Scientist: What surface does this minibinder cover on bacterial small ribosomal subunit protein bS6?

The target is: MERKYEGCFLLRGDLSDDEVEKEADFIERSILNEGGNIVKKELWGRKTLAYPIKKMEEAVYYLFYFTAPPDAIARIEDHFRRKENILRYLILQRKKLPEGEEVNAGTKSQ

The starting binder is: SREERLARRAARLAKRAGPDALVVVSPSGKTSVFRAPGMTPEEMRRMYELFGVRNPDLWVRALMEARQ

The two are predicted to dock like this:
């Protein structure tokens, strides 16, 4: 049975816009490959960090709203642990997701 | 303390930005605003941790006080 999730991603702040979208494509493929489905993606842009992470004073904040079987979450997270450009991530279970309108984030790969 | 002042400033900015807003303020004074609808205090704590806050409970407490 699928559950609703909000994925909060901090990408390295020194990535170009094209590199950000390549990492977003990777995140999306990781979710899809493990049996999940994307509901909405939101690029929030560069955000200051309270303290530096891996010498970055800012990070690119990207939100993914998706559904997945709960047992897929650990496998999805395994994809992210080895990606150098993903500084940190947090996956929260939600009762509701935003309606599936996509905000234009520049480059669409799917 | 200095972190207390930052957390209180962040809480005031978040209140101005809306009931679902969180704010991070760096020691250099830079601010970031983001939306966190429907988050519990524990989820807010984890969001502050995500953005590198040293004492997340302090920031959650300041925010909850500002929203009263």
């Amino acid at each position: 049975m699928e559950r609703k999730y909000e994925g909060c991603f901090l990408l390295r702040g020194d990535l170009s816009d094209d590199e950000v979208e390549k990492e977003a494509d990777f995140i999306e493929r990781s979710i899809l490959n493990e049996g999940g489905n994307i509901v909405k993606k939101e690029l929030w842009g560069r955000k200051t960090l309270a303290y530096p992470i891996k010498k970055m004073e800012e990070a690119v904040y990207y939100l993914f709203y998706f559904t997945a079987p709960p047992d897929a979450i650990a496998r999805i997270e395994d994809h992210f642990r080895r990606k150098e450009n993903i500084l940190r991530y947090l996956i929260l279970q939600r009762k509701k997701l935003p309606e599936g309108e996509e905000v234009n984030a520049g480059t669409k790969s799917q | 303390s200095r972190e207390e002042r930052l957390a209180r400033r962040a809480a005031r900015l978040a209140k101005r930005a809306g009931p679902d807003a969180l704010v991070v303020v760096s020691p250099s004074g830079k601010t970031s605003v983001f939306r966190a609808p429907g988050m519990t205090p524990e989820e807010m704590r984890r969001m502050y941790e995500l953005f590198g806050v040293r004492n997340p409970d302090l920031w959650v407490r300041a925010l909850m006080e500002a929203r009263q």

Colleague: It covers a sheet face of hydrophobic and charged side chains, plus adjoining loops, mainly using its second strand and second helix. Every structure and outcome here comes from prediction, and none from measurement. Each candidate carries swaps in the binder and is compared with the reference, the best design so far.

Scientist: What does p.Glu3Asp + p.Val33Arg do?

Colleague: Glu3, in the first helix, has no steady partner; the backbone of Val33, in the second strand, hydrogen-bonds to target Lys47. The candidate scores above the start and becomes the reference. Asp3 hydrogen-bonds to target Tyr51, Arg33 keeps the backbone bond, and binder Glu43 leaves target Leu92. The new bond may help, but neither swap is isolated.

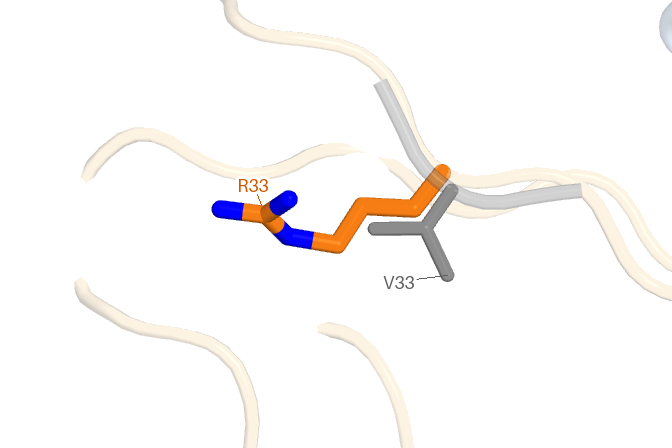
The p.Val33Arg site, with no target residue near enough to draw; close-ups show old side chains gray, new ones orange and target residues blue. The close-ups each come from a single predicted structure, whose polar contacts are dashed; the discussion ignores those that don't recur across predictions.

Scientist: And p.Phe34Leu + p.Phe51His?

Colleague: Strand residue Phe34 rests against target Tyr61. Phe51, in the second helix, contacts target Leu10, Lys47 and Tyr61 and shares a backbone bond with Ala50. The modelled interaction gets much weaker, so the reference stands. Leu34 adds contact with target Lys47, while His51 loses it. Polar histidine probably suits this greasy patch poorly.

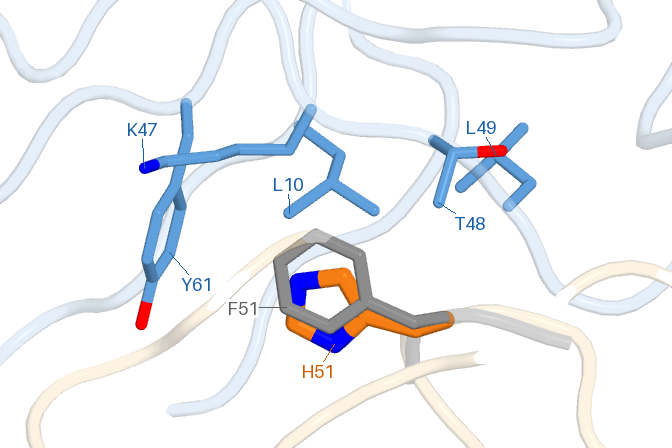
The p.Phe51His swap beside target Leu10, Lys47 and Tyr61.

Scientist: What about p.Ser32Pro, in the second strand?

Colleague: Ser32 lies against target Lys47 and hydrogen-bonds to the backbone of target Thr48. This candidate scores far below the reference and is dropped. The binder cannot be placed reliably; proline lacks both the hydroxyl and the backbone NH, and may distort the strand.

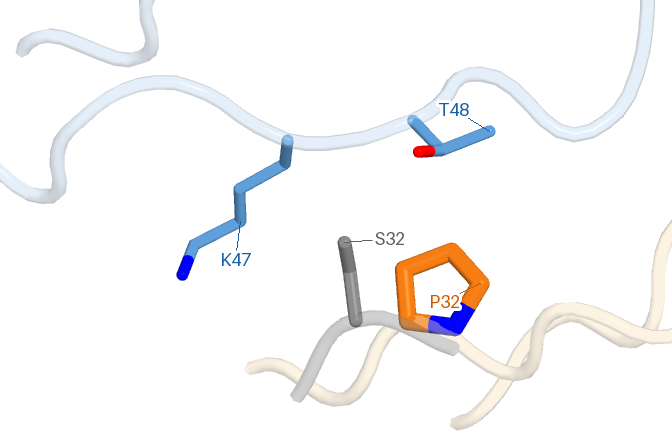
The p.Ser32Pro swap with target Lys47 and Thr48.

Scientist: How does p.Pro37Arg fare?

Colleague: Loop residue Pro37 hydrogen-bonds through its backbone to target Arg94. The swap is predicted to boost binding and is kept. Arg37 only grazes that residue, so the contacts don't explain the gain.

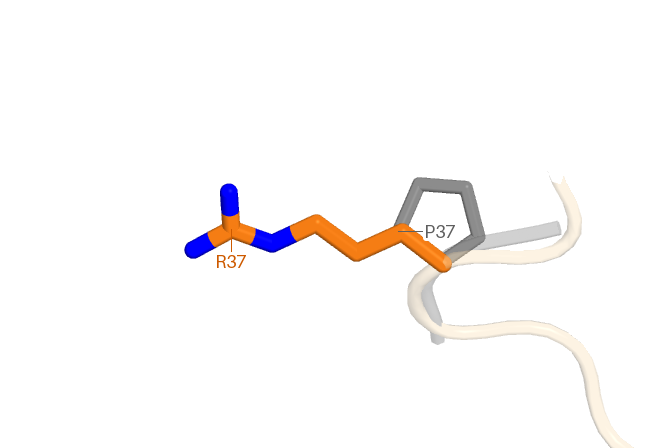
The p.Pro37Arg site, with no target residue close enough to show.

Scientist: What happens with p.Thr31Ala + p.Phe34Leu?

Colleague: In the second strand, Thr31 brushes target Thr48 and Phe34 meets target Tyr61. The candidate is predicted to bind more tightly, and both swaps carry forward. Ala31 stays peripheral, while Leu34 reaches target Lys47 as well as Tyr61. Binder Val24 gains target Leu49, and binder Asp3 loses its hydrogen bond. Closer packing may explain it, though neither swap earns sole credit. This also points to His51 as the earlier problem.

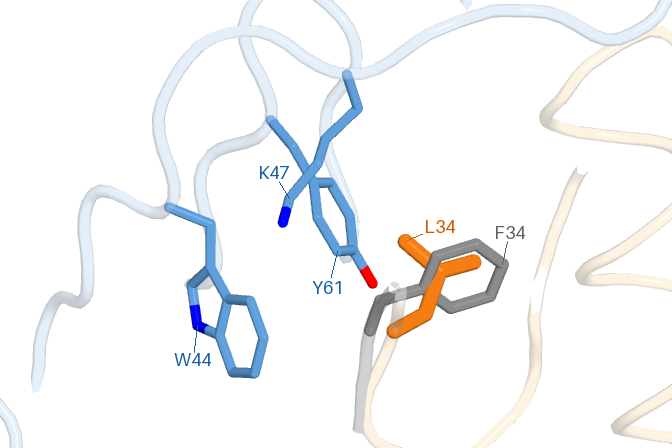
The p.Phe34Leu swap among target Trp44, Lys47 and Tyr61.

Scientist: And p.Val24Leu + p.Glu49Asp?

Colleague: Val24, in the first strand, sits against target Leu49 and Ala50; the helical backbone of Glu49 bonds to target Arg88. The pair scores below the reference and is set aside. Asp49 keeps its bond, but Leu24 only skims target Thr48 and Ala50. Binder Lys30 loses target Thr48, although binder Arg54 gains a hydrogen bond to target Tyr51. Leucine may be too long here.

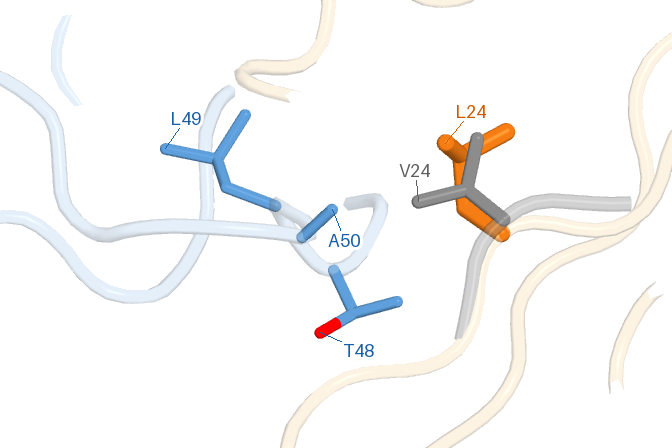
The p.Val24Leu swap near target Thr48, Leu49 and Ala50.

Scientist: What of the reversal, p.Asp3Glu?

Colleague: Asp3 now hardly reaches target Tyr51. The candidate scores level with the reference, so Asp3 stays. Glu3 hydrogen-bonds to that tyrosine while binder Val24 loses target Leu49, suggesting the bond is not decisive.

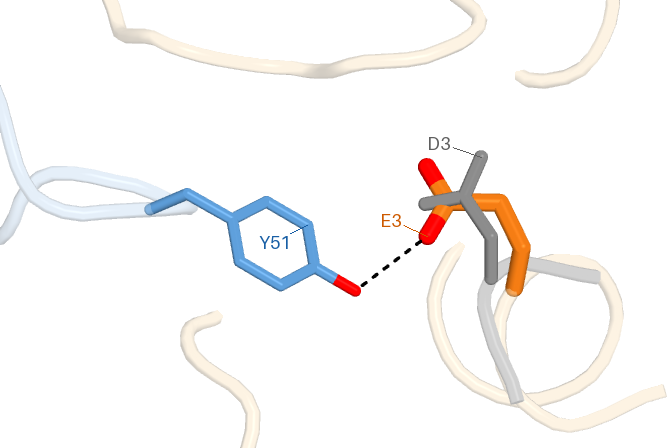
The p.Asp3Glu swap beside target Tyr51.

Scientist: What does p.Val25Ile do?

Colleague: Val25, in the first strand, grazes target Ala50. Predicted binding holds steady, and the reference stands. Ile25 is equally marginal. Nearby changes may cancel: among them, binder Lys30 gains a salt bridge to target Glu58, while binder Pro27 trades target Tyr51 for Ala50.

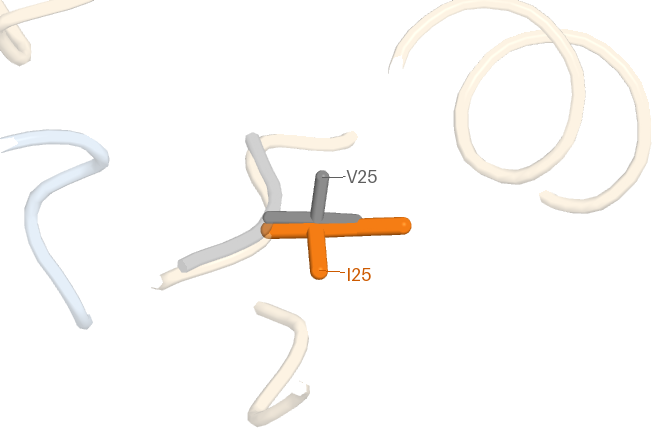
The p.Val25Ile site, with no target residue within drawing range.

Scientist: How about p.Arg54Lys?

Colleague: Loop residue Arg54 leans on target Tyr51. The modelled interaction is about as strong, and Arg54 stays. Lysine makes the same contact, probably because either long side chain can lie against the ring.

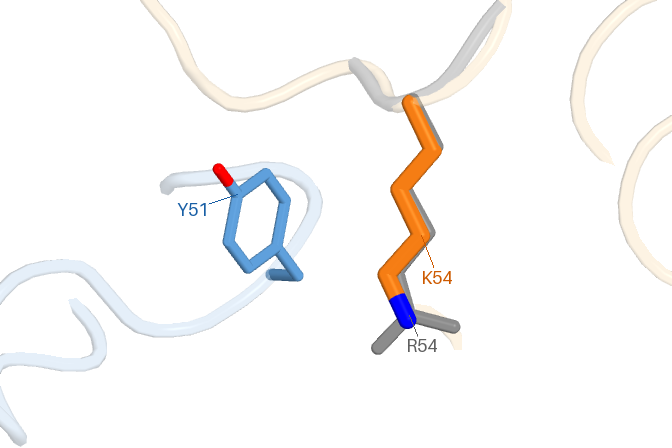
The p.Arg54Lys swap next to target Tyr51.

Scientist: And p.Ser32Thr + p.Leu50Tyr?

Colleague: Ser32 engages target Lys47 and Thr48; Leu50, in the second helix, nestles among target Leu10, Arg88, Tyr89 and Leu90. The pair is predicted to diminish binding sharply and is discarded. No dependable arrangement emerges. Threonine's branch or tyrosine's bulky ring could crowd the interface, but their effects can't be separated.

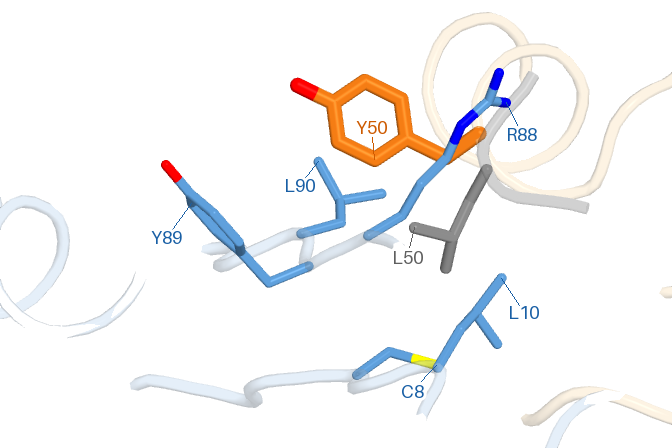
The p.Leu50Tyr swap with target Cys8, Leu10, Arg88, Tyr89 and Leu90.

Scientist: What comes of p.Leu50Ile + p.Phe51Ile?

Colleague: Leu50 fills that same site, and Phe51 now spans target Leu10, Lys47, Leu49 and Tyr61. The candidate is predicted to bind far more weakly, leaving the reference in place. Ile50 retains only target Arg88 and Leu90; Ile51 retains target Leu10 and the backbone bond to Ala50. Neighbouring contacts go too. Shape seems to matter as well as hydrophobicity, and isoleucine's early branch is less suited to helices.

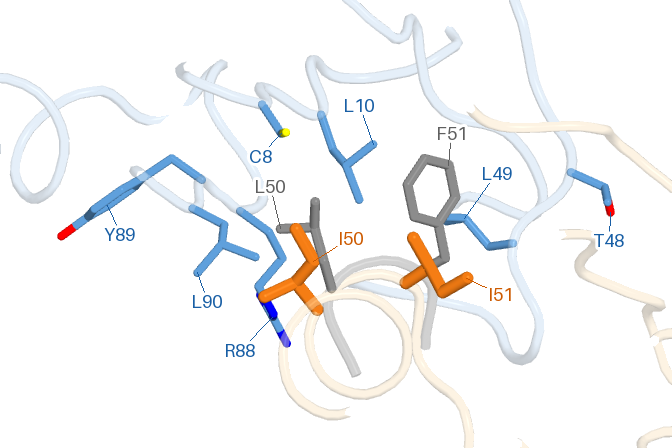
The p.Leu50Ile + p.Phe51Ile swaps amid target Leu10, Leu49, Arg88, Tyr89 and Leu90.

Scientist: What about p.Val53Phe?

Colleague: Loop residue Val53 contacts target Ala50. The swap scores far below the reference and is rejected. Phe53 still meets that alanine, but binder Val24 loses both target Leu49 and Ala50, so the ring may wedge the surfaces apart.

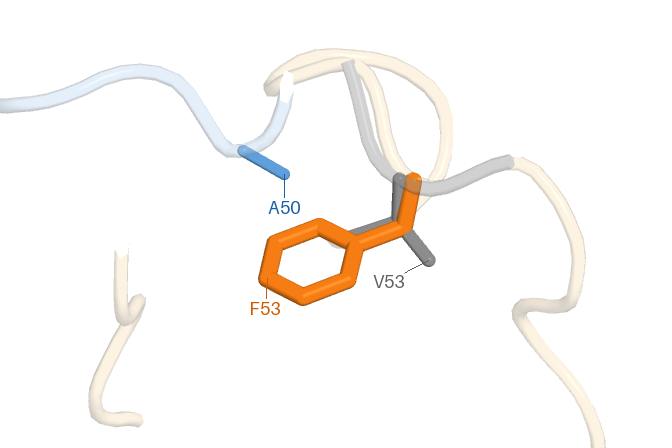
The p.Val53Phe swap beside target Ala50.

Scientist: How does p.Met47Ala fare?

Colleague: Met47, in the second helix, covers target Cys8 and Leu90. The modelled interaction gets weaker, so methionine stays. Ala47 scarcely reaches target Leu90, and binder Leu34 loses target Lys47, though binder Asp3 regains its bond. Alanine probably leaves a hydrophobic gap.

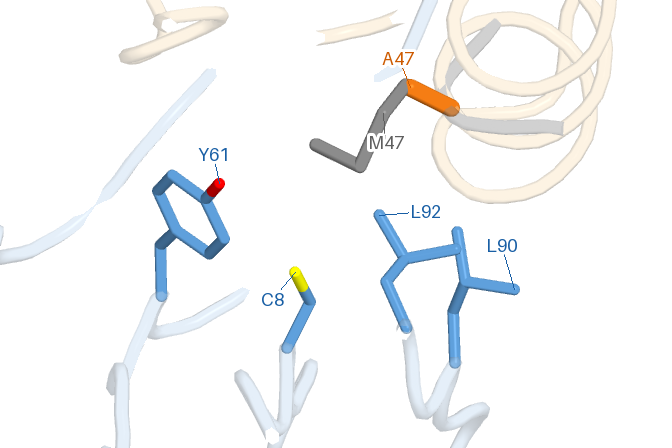
The p.Met47Ala swap with target Cys8, Tyr61, Leu90 and Leu92.

Scientist: And p.Arg33Glu?

Colleague: Arg33 bonds through its backbone to target Lys47. Reversing the charge leaves predicted binding about the same, and Arg33 remains. Glu33 makes the same bond, suggesting that the backbone is what counts here.

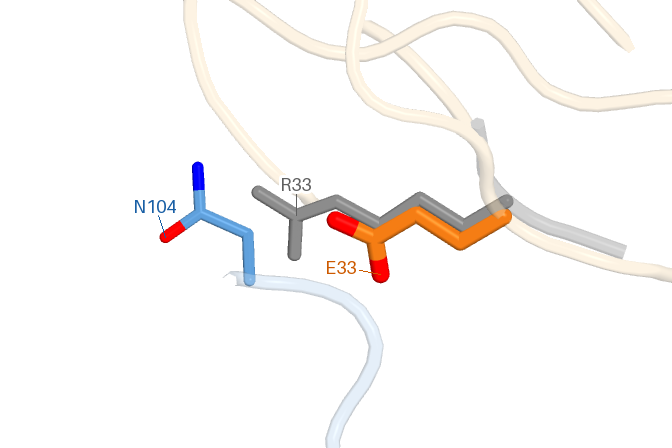
The p.Arg33Glu swap near target Asn104.

Scientist: What does p.Val24Gln do?

Colleague: Val24 rests on target Leu49 and Ala50. This candidate scores far below the reference and is dropped. Its placement is too uncertain to read contacts. Taken with the leucine candidate, it suggests a need for a compact, nonpolar side chain.

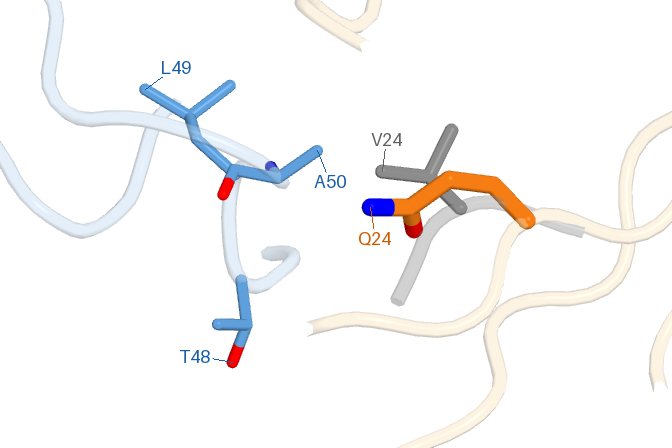
The p.Val24Gln swap by target Thr48, Leu49 and Ala50.

Scientist: What happens with p.Arg35His + p.Leu50Glu?

Colleague: Arg35, in the second strand, lies against target Trp44, forms a salt bridge with Glu42 and hydrogen-bonds to Tyr65. Leu50 occupies its site around target Leu10 and Leu90. Predicted binding is much weaker, and neither swap is kept. No trustworthy complex results. Histidine probably lacks arginine's reach and charge, while glutamate would bury a charge against hydrophobic residues.

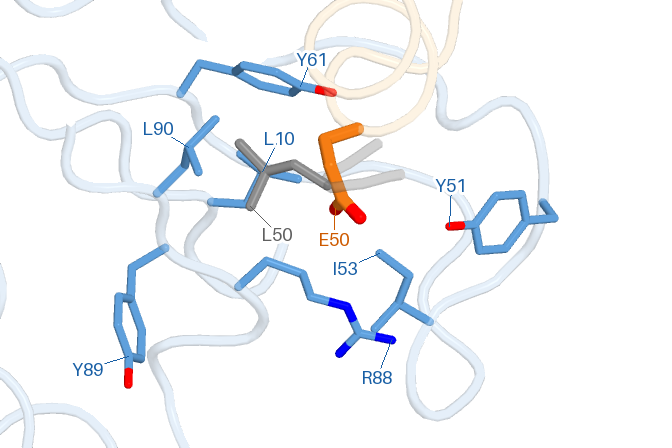
The p.Leu50Glu swap among target Leu10, Tyr61, Arg88, Tyr89 and Leu90.

Scientist: And p.Arg35Thr + p.Phe51Met?

Colleague: Arg35 holds those same partners, and Phe51 spans target Leu10, Lys47, Leu49 and Tyr61. The modelled interaction gets far weaker, so the reference stands. Thr35 keeps only target Trp44; Met51 keeps target Leu10 and the backbone bond. Binder Asp3 bonds to target Tyr51 again, but the lost polar contacts and ring packing probably outweigh that.

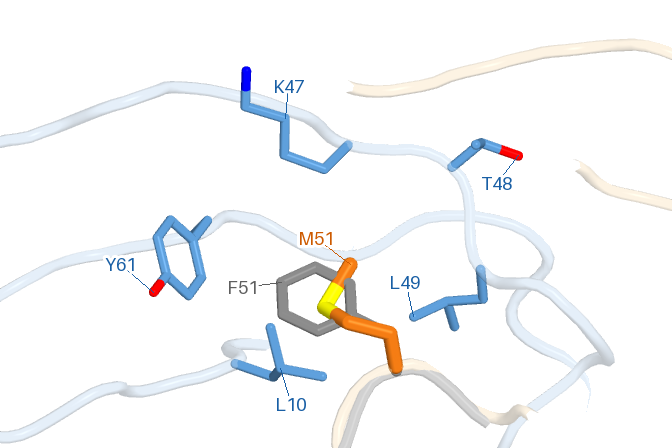
The p.Phe51Met swap with target Leu10, Lys47, Leu49 and Tyr61.

Scientist: Which design comes out best overall?

Colleague: The one carrying p.Glu3Asp + p.Thr31Ala + p.Val33Arg + p.Phe34Leu + p.Pro37Arg, which scores far above the start.

Its sequence is: SRDERLARRAARLAKRAGPDALVVVSPSGKASRLRARGMTPEEMRRMYELFGVRNPDLWVRALMEARQ

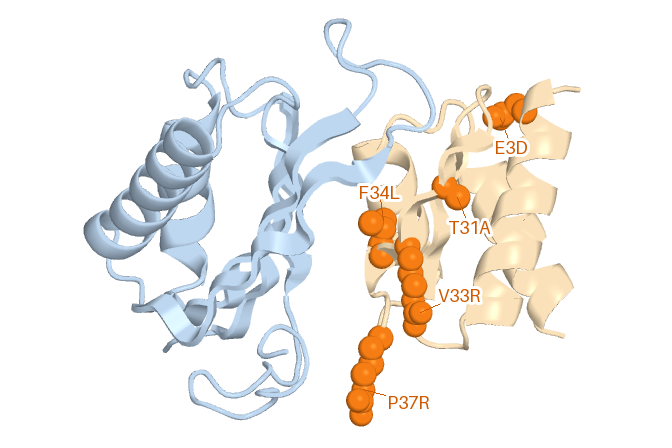
The final complex, with the target pale blue, the binder pale orange and side chains that differ from the start as orange spheres.

Scientist: So what does this target want from a binder?

Colleague: The predictions favor a hydrophobic helix face, with binder Met47, Leu50 and aromatic Phe51 covering target Cys8, Leu10, Tyr61 and Leu90. Along the binder's strand, they favor small, hydrogen-bonding Ser32, a backbone bond at 33, leucine at 34, and long, positive Arg35 reaching target Glu42. Compact valines at binder positions 24 and 53 suit target Ala50. Several of these preferences rest on paired swaps, so they are less certain.

Binder positions 3, 25 and 54 tolerate conservative changes, and 33 even a charge reversal. The predictions argue against proline at 32, larger side chains at 24 or 53, shortening 35 or 47, and polar or differently shaped replacements at 50 and 51.